# Fitting a minibinder to a PIN domain protein

How does a small protein hold on to a surface where oily and charged side chains lie side by side? The site on this target, a PIN domain-containing protein from the TACK group, mixes leucines and a phenylalanine with arginines and acidic residues, and it offers a strand whose backbone can take hydrogen bonds. A binder has to cover the nonpolar parts without stranding the charges, which are costly to take out of water.

The target sequence is: MLEDRYIILDTSFLMALSEKKSISLDDLFRLYPKAKLVTTKSVISEIKGHLDGKRRSQARISLEIVERYNIGIFEDYDGSADEDVLKLSKELGKGAVVVTFDLELKERLLDLGIPVIYLRAGKKLVFEDPLRLSKED

The starting binder, 75 residues long, is: MTEEERQEEEDERFLRKFYRLAPILAEKFEAAGVTGFSLRVEIADDNRLVGGPKTKDPSNEEFRRILEEFVAENQ

In silico complex, binder last:
């Protein structure tokens, strides 16, 4: 196989996953099977930034989920959480999909031809692939 | 076989067809100048995977024509 498969998790998903028991990581694997769950150091840092705020319970649980499920952390980026997720998705290539509940990030990813898993109508995970033939621009 | 195992087999068949056919269809759309299309997959209320090609402009006749032709050719 020429490509490994990855699901890149962003801050909005991880923080919301801790609140929404109706959404499970197993649903991700139904939509995009045999993938490795990964994120970036900047996403982790952004979650940690919530430990001092009103979302501290969600942040703590999100960090526990990352550890419990052995979610891989890519540390080679030094931008914002969103920019690092975008860079990682491009570097991992056609085998990568991003999971986000952030509408702006979703639209940026789709415009760039990067597949996305997102939440529709507050309850339903959707996989969407823009079906771009080449990403080597 | 458990219900989970049966569902996993059905999901695998759906996704195998999806991954095989989607790039071919995308090339046909792009060759015709059709933009704003994607493939969507979701978990339906009956717990099955469902989906297909979608367009941001549902009135696009070229999208519909190409999709109908593709379906007829790939039965």
């Amino acid at each position: 196989m020429l490509e490994d498969r990855y699901i890149i998790l962003d801050t909005s998903f991880l923080m919301a996953l801790s609140e929404k028991k109706s959404i499970s990581l197993d649903d991700l694997f139904r939509l995009y099977p045999k993938a490795k769950l990964v994120t970036t150091k900047s996403v982790i840092s952004e979650i940690k930034g919530h430990l001092d705020g009103k979302r501290r319970s969600q942040a703590r649980i999100s960090l526990e989920i990352v550890e419990r499920y052995n979610i891989g952390i890519f540390e080679d980026y030094d931008g914002s959480a969103d920019e690092d997720v975008l860079k990682l998705s491009k570097e991992l290539g056609k085998g990568a999909v991003v999971v986000t509940f952030d509408l702006e990030l979703k639209e940026r990813l789709l415009d760039l031809g990067i597949p996305v898993i997102y939440l529709r109508a507050g309850k339903k995970l959707v996989f969407e692939d823009p079906l771009r033939l080449s990403k080597e621009d | 076989m458990t219900e989970e195992e049966r569902q996993e087999e059905e999901d695998e068949r759906f996704l195998r067809k999806f991954y095989r056919l989607a790039p071919i269809l995308a090339e046909k759309f792009e060759a015709a100048g059709v933009t704003g299309f994607s493939l969507r997959v979701e978990i339906a209320d009956d717990n099955r995977l469902v989906g297909g090609p979608k367009t941001k402009d549902p009135s696009n006749e070229e999208f519909r024509r190409i999709l109908e032709e593709f379906v007829a050719e790939n039965q």

All structures and binding effects here are computed, so however plausible they seem, they are predictions and not measurements. Each design makes one mutation in the parent sequence, the best binder so far, and is compared with it.

## The first helix and the paired strand

Suppose we can only afford mutations that improve binding. Does E30R qualify?

Result: It doesn't; predicted binding drops sharply. Binder E30, in the first helix, only grazes target L131, R132 and L133, yet with arginine there the complex cannot be modelled reliably. Reversing the charge may set up repulsion with target R132 or unsettle the binder's own helix, but such light contacts cannot tell us which. E30 stays.

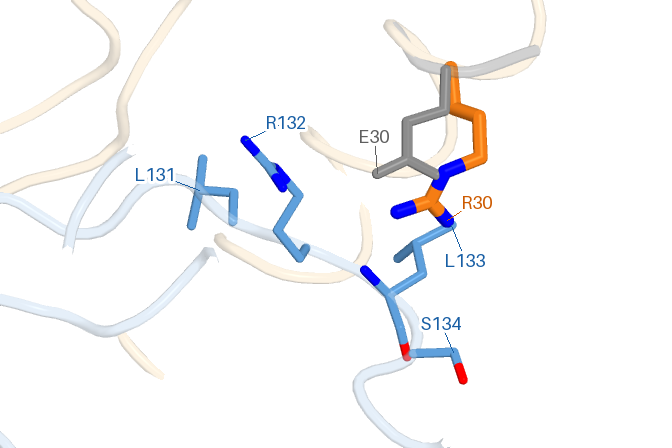
E30R laid onto the parent's pose near target L131, R132 and L133, with the old side chain in gray, the new one in orange and target residues in blue. In every panel, a dashed line is a polar contact in that particular model; a bond that most other predictions lack is treated as absent in the text.

Is L15Q likely to harm binding?

Result: No, it is predicted to be neutral. Binder L15, also in the first helix, rests against target P33. Glutamine keeps that contact and hydrogen bonds to the backbone of target R30. Nearby, binder Y19 gains a hydrogen bond to the target L31 backbone and binder L49 settles against R30, while binder F18 and E27 lose touch with target F127 and L133, respectively. The gains and losses may cancel, and the parent keeps its leucine.

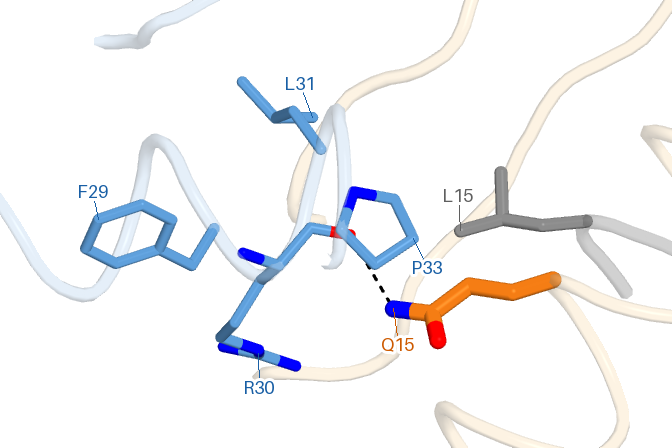
L15Q beside target R30, L31 and P33.

Now consider R40L. Is it worth making?

Result: Probably not; binding is predicted to fall steeply. Binder R40 belongs to the first strand, which pairs with the target's strand. It lies across target V126 and E128 and forms a salt bridge with E128, although it also sits near the positive R120. With leucine, no dependable binding arrangement emerges. The likely lesson is that the salt bridge is worth more than relief from the neighbouring like charge, so R40 remains.

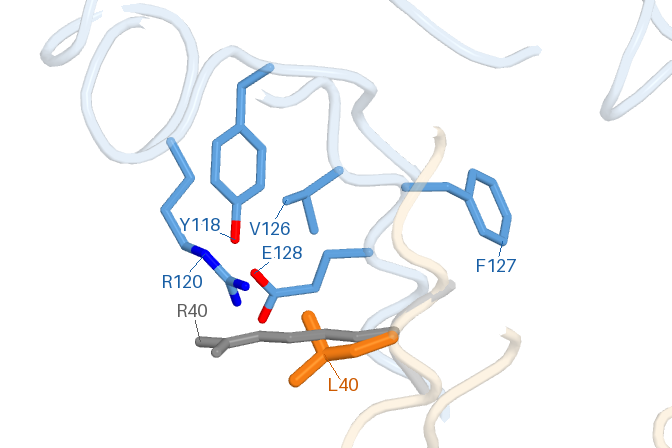
R40L among target Y118, R120, V126 and E128.

Does N47Q improve recognition of the target?

Result: No, predicted recognition becomes much worse. Binder N47, in the second strand, hydrogen bonds to target R30 through both its backbone and its side chain. Glutamine offers the same amide on an arm one carbon longer, yet the binder's placement becomes uncertain. Hydrogen bonds are sensitive to distance and angle, so the shorter reach may be what suits this spot. N47 is retained.

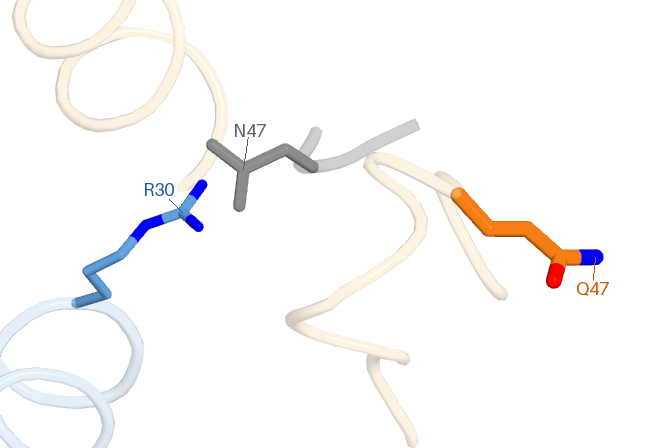
N47Q laid onto the parent's pose next to target R30.

Is there any binding penalty from V41K?

Result: Yes, a large one is predicted. Binder V41 nestles against target L31 and F127, and its backbone hydrogen bonds to that of F127. Valine suits both jobs, being nonpolar and well disposed to strands. The lysine variant yields no trustworthy complex, probably because it brings a charge into an oily patch in the middle of the strand pair. The valine stays.

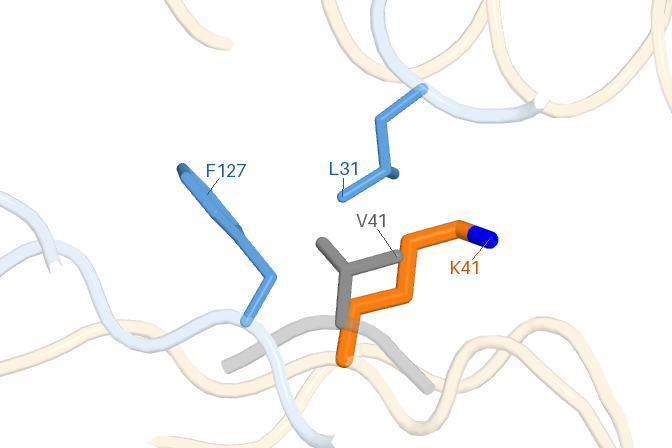
V41K facing target L31 and F127.

## The second strand and nearby loops

If only gains in binding earn a place, does K54R qualify?

Result: It qualifies; predicted binding goes up. Neither lysine nor arginine at this position in the binder's second strand makes a lasting contact with the target. The differences lie elsewhere: binder K56, in a loop, gains a salt bridge with target D111, and binder F18 loses contact with target F127. Arginine might help position that loop, but its own contacts do not explain the gain. K54R enters the parent sequence.

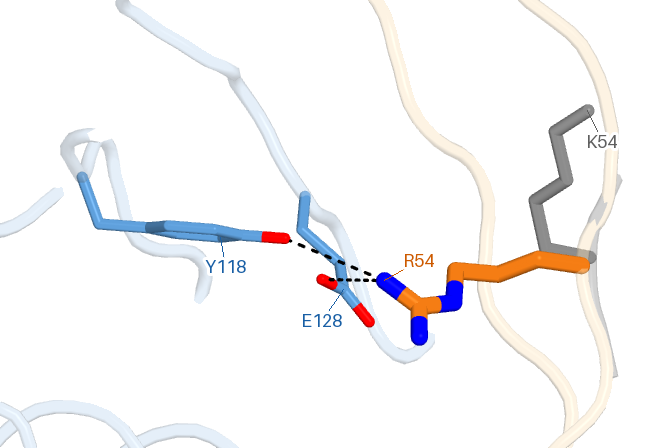
K54R shown with target Y118 and E128.

Should we expect D45Q to be harmful?

Result: Yes, it is predicted to be very harmful. In the current parent, binder D45 reaches from a loop to form a salt bridge with target K124. Neutral glutamine finds no stable partner. Along the first helix, binder L15 also leaves target P33, and binder A26 and E27 leave target L133. Such scattered losses suggest that the charge pair helps set how the whole binder sits. D45 is kept.

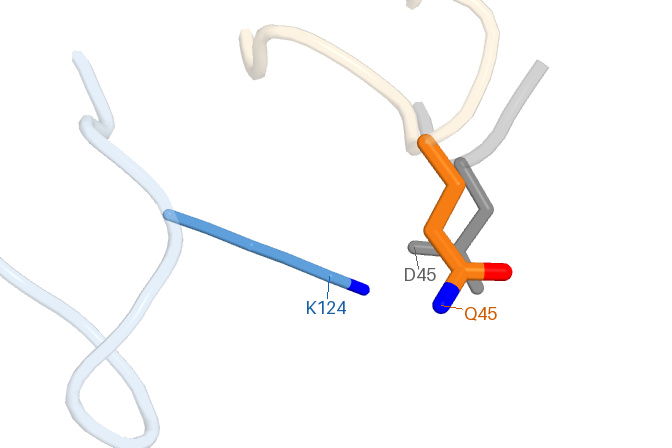
D45Q near target K124.

## Along the strand pair

Would L39F be worth trying?

Result: Probably, yes. A gain in binding is predicted. Binder L39, in the first strand, makes a backbone hydrogen bond with target D129 and leans on target L131. Phenylalanine has the same partners, so any explanation has to lie in the quality of the fit. Its broad nonpolar ring may cover L131 more fully or brace the binder's own core. The parent sequence now carries both K54R and L39F.

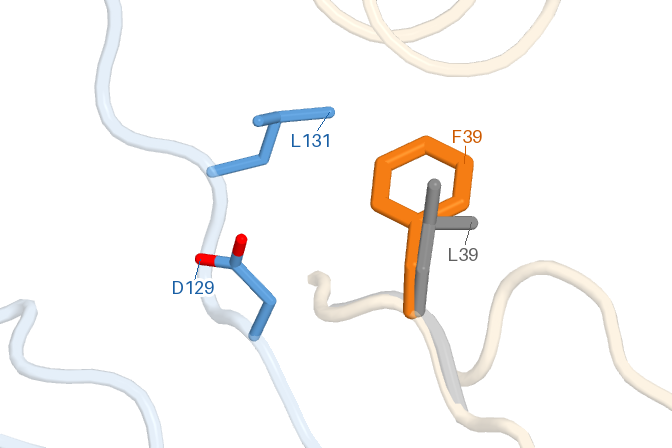
L39F beside target D129 and L131.

Does S38R help the binder recognize the target?

Result: No; predicted recognition is about the same. Binder S38 touches target E128 and hydrogen bonds to it. Arginine reaches much farther, forming salt bridges with target E107, D111 and E128 and lying against target L110. Meanwhile binder R40 loses a hydrogen bond to target Y118, and binder E42 loses contact with target V126. Those losses, together with the cost of stripping water from charges, may offset the new pairs. The serine remains.

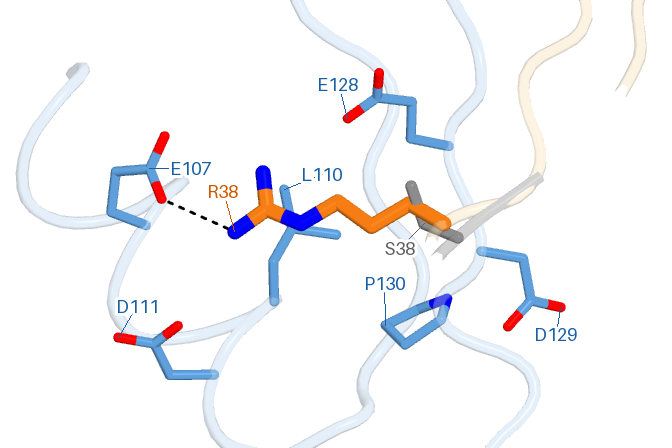
S38R with target E107, L110, D111 and E128.

## The nonpolar patches at target L31 and L131

Does L15F carry a binding penalty?

Result: None is predicted, and no bonus either. Phenylalanine preserves binder L15's contact with target P33 and extends to target L31. Leucine, glutamine and phenylalanine all reach the proline and fare much alike, which suggests that this position is forgiving about both size and polarity. The parent is unchanged.

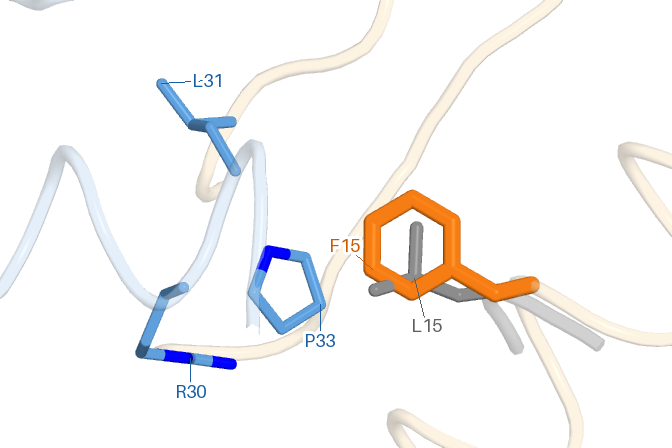
L15F near target R30, L31 and P33.

With room only for improvements, does F39H make the cut?

Result: It doesn't; predicted binding goes down. Histidine keeps binder F39's backbone hydrogen bond with target D129 and its contact with target L131, so the partners alone do not explain the drop. Its ring is smaller and more polar, however, and is presumably a poorer match for a leucine surface. F39 stays.

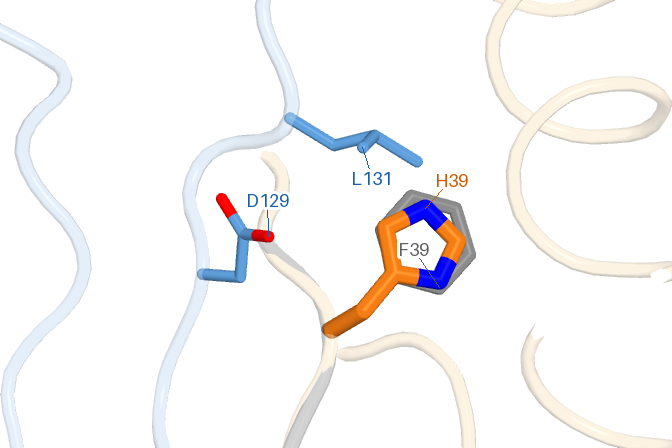
F39H beside target D129 and L131.

Is L49F likely to hurt binding?

Result: Yes, the prediction is that it hurts. Binder L49, in the second strand, only brushes target R30 and L31, whereas phenylalanine presses against both. Its neighbours adjust: binder D11 packs against R30, binder L15 trades target P33 for L31, and binder I43 loses target D27. The ring may fill space at the price of displacing side chains that already fit well. L49 is retained.

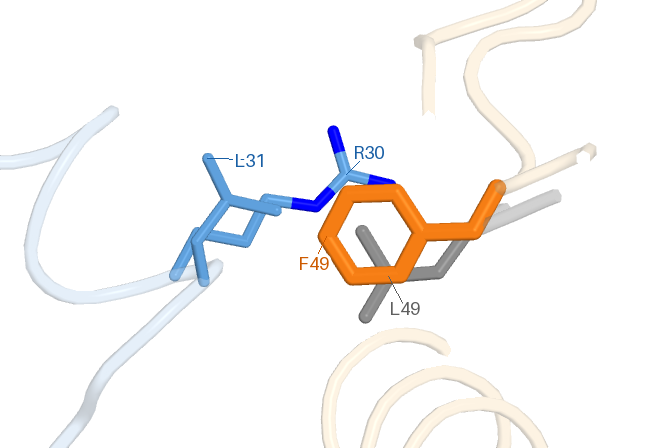
L49F against target R30 and L31.

What about F39M: is it worth it?

Result: Probably not; binding is predicted to fall. Methionine also keeps the backbone bond to target D129 and the contact with target L131, although binder E30 loses touch with target L133. Phenylalanine outdoes leucine and methionine, which are nonpolar but lack a ring, and histidine, which has a ring but is polar. Together these results suggest that binder position 39 prefers a side chain both aromatic and hydrophobic. The parent keeps F39.

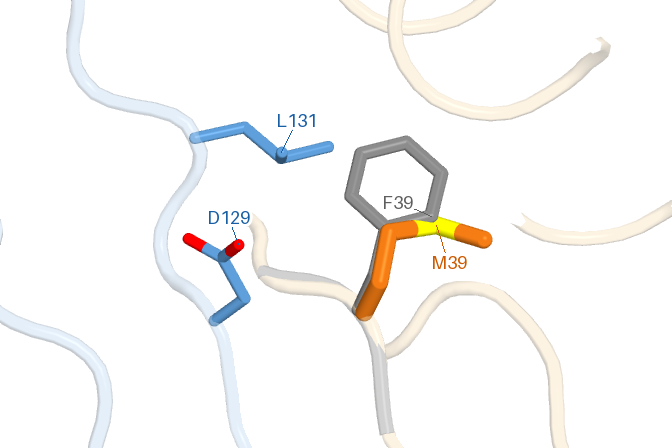
F39M beside target D129 and L131.

## The rim at target R30 and L133

Does I43R confer better recognition?

Result: No, recognition is predicted to worsen greatly. Binder I43, in the first strand, lies against target D27 and R30. Arginine makes no salt bridge with D27 and instead puts its positive charge close to R30. Binder Q7 no longer packs against R30, binder D11 loses its salt bridge with it, and binder L15 leaves target P33. Repulsion here probably disrupts the cluster around the target's arginine. I43 remains.

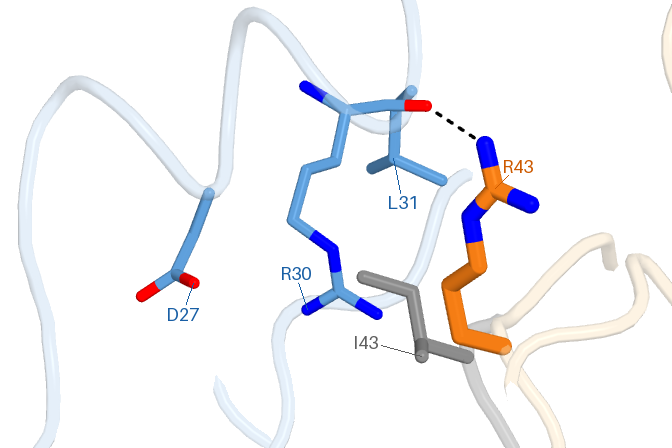
I43R among target D27, R30 and L31.

Is there a price in binding for Q7R?

Result: None is expected, nor any bonus. Binder Q7, early in the first helix, lies against target R30 and hydrogen bonds to it. Arginine keeps the packing but replaces the hydrogen bond with a nearby like charge. Why is that tolerated here and not at position 43? Perhaps a side chain near the helix's end can turn its charge toward water, though the contacts do not establish this. Q7 stays.

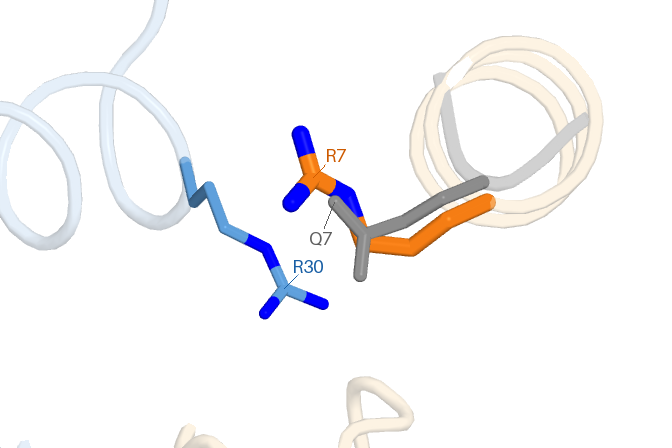
Q7R next to target R30.

If a mutation must improve binding to be adopted, does E27K qualify?

Result: It doesn't; predicted binding is flat. Binder E27, in the first helix, rests on target L133, and lysine does the same. The contact probably uses the hydrocarbon stem that both side chains share, leaving the sign of the charge unimportant. The parent keeps E27.

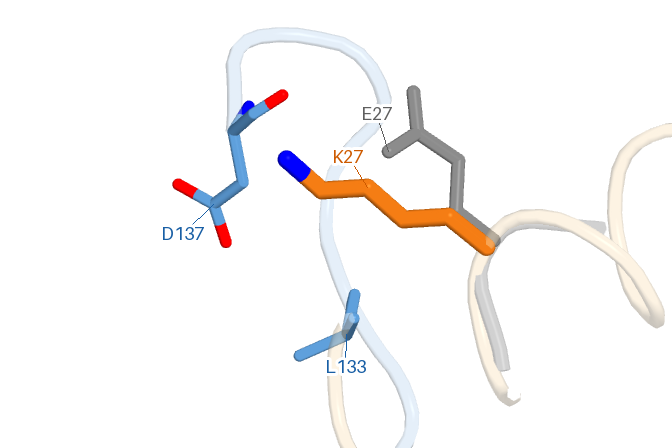
E27K near target L133 and D137.

## What this surface asks of a binder

The best design overall carries K54R and L39F. It is predicted to bind far better than the starting binder, and its interface is modelled with confidence.

Its sequence is: MTEEERQEEEDERFLRKFYRLAPILAEKFEAAGVTGFSFRVEIADDNRLVGGPRTKDPSNEEFRRILEEFVAENQ

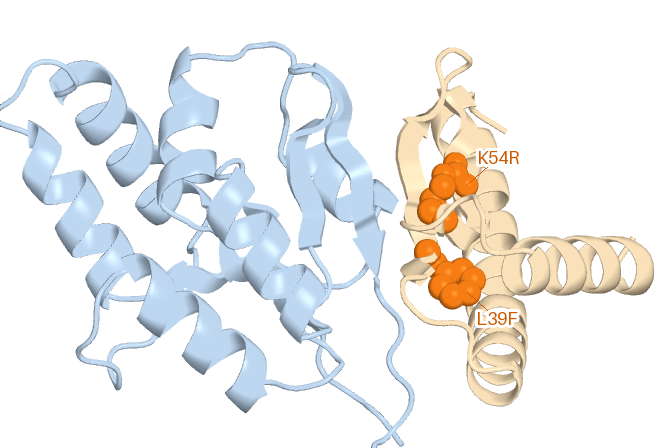
The whole final complex, with the target in pale blue, the binder in pale orange and the side chains changed by K54R and L39F as orange spheres.

The predictions favor a binder built on a strand pair, with the backbones of binder 39 and 41 hydrogen bonded to target D129 and F127. They favor a hydrophobic aromatic ring at binder 39 over target L131, valine at 41 against target L31 and F127, and arginine at 40 to pair with target E128.

Around target R30, they favor nonpolar I43 and the short amide of N47, with binder D11 supplying the opposite charge. They also favor keeping binder D45 and E30 acidic, and placing arginine at 54, whose benefit appears indirect. Binder positions 7, 15, 27 and 38 tolerate the substitutions tried, with no predicted gain.

What should be avoided? The predictions argue against positive charge at binder 30, 41 or 43, removing the charge at 40 or 45, lengthening the amide at 47, and a bulky ring at 49. On this surface, extra contacts alone do not reliably improve predicted binding, and what seems to count is how well each side chain fits without disturbing its neighbours.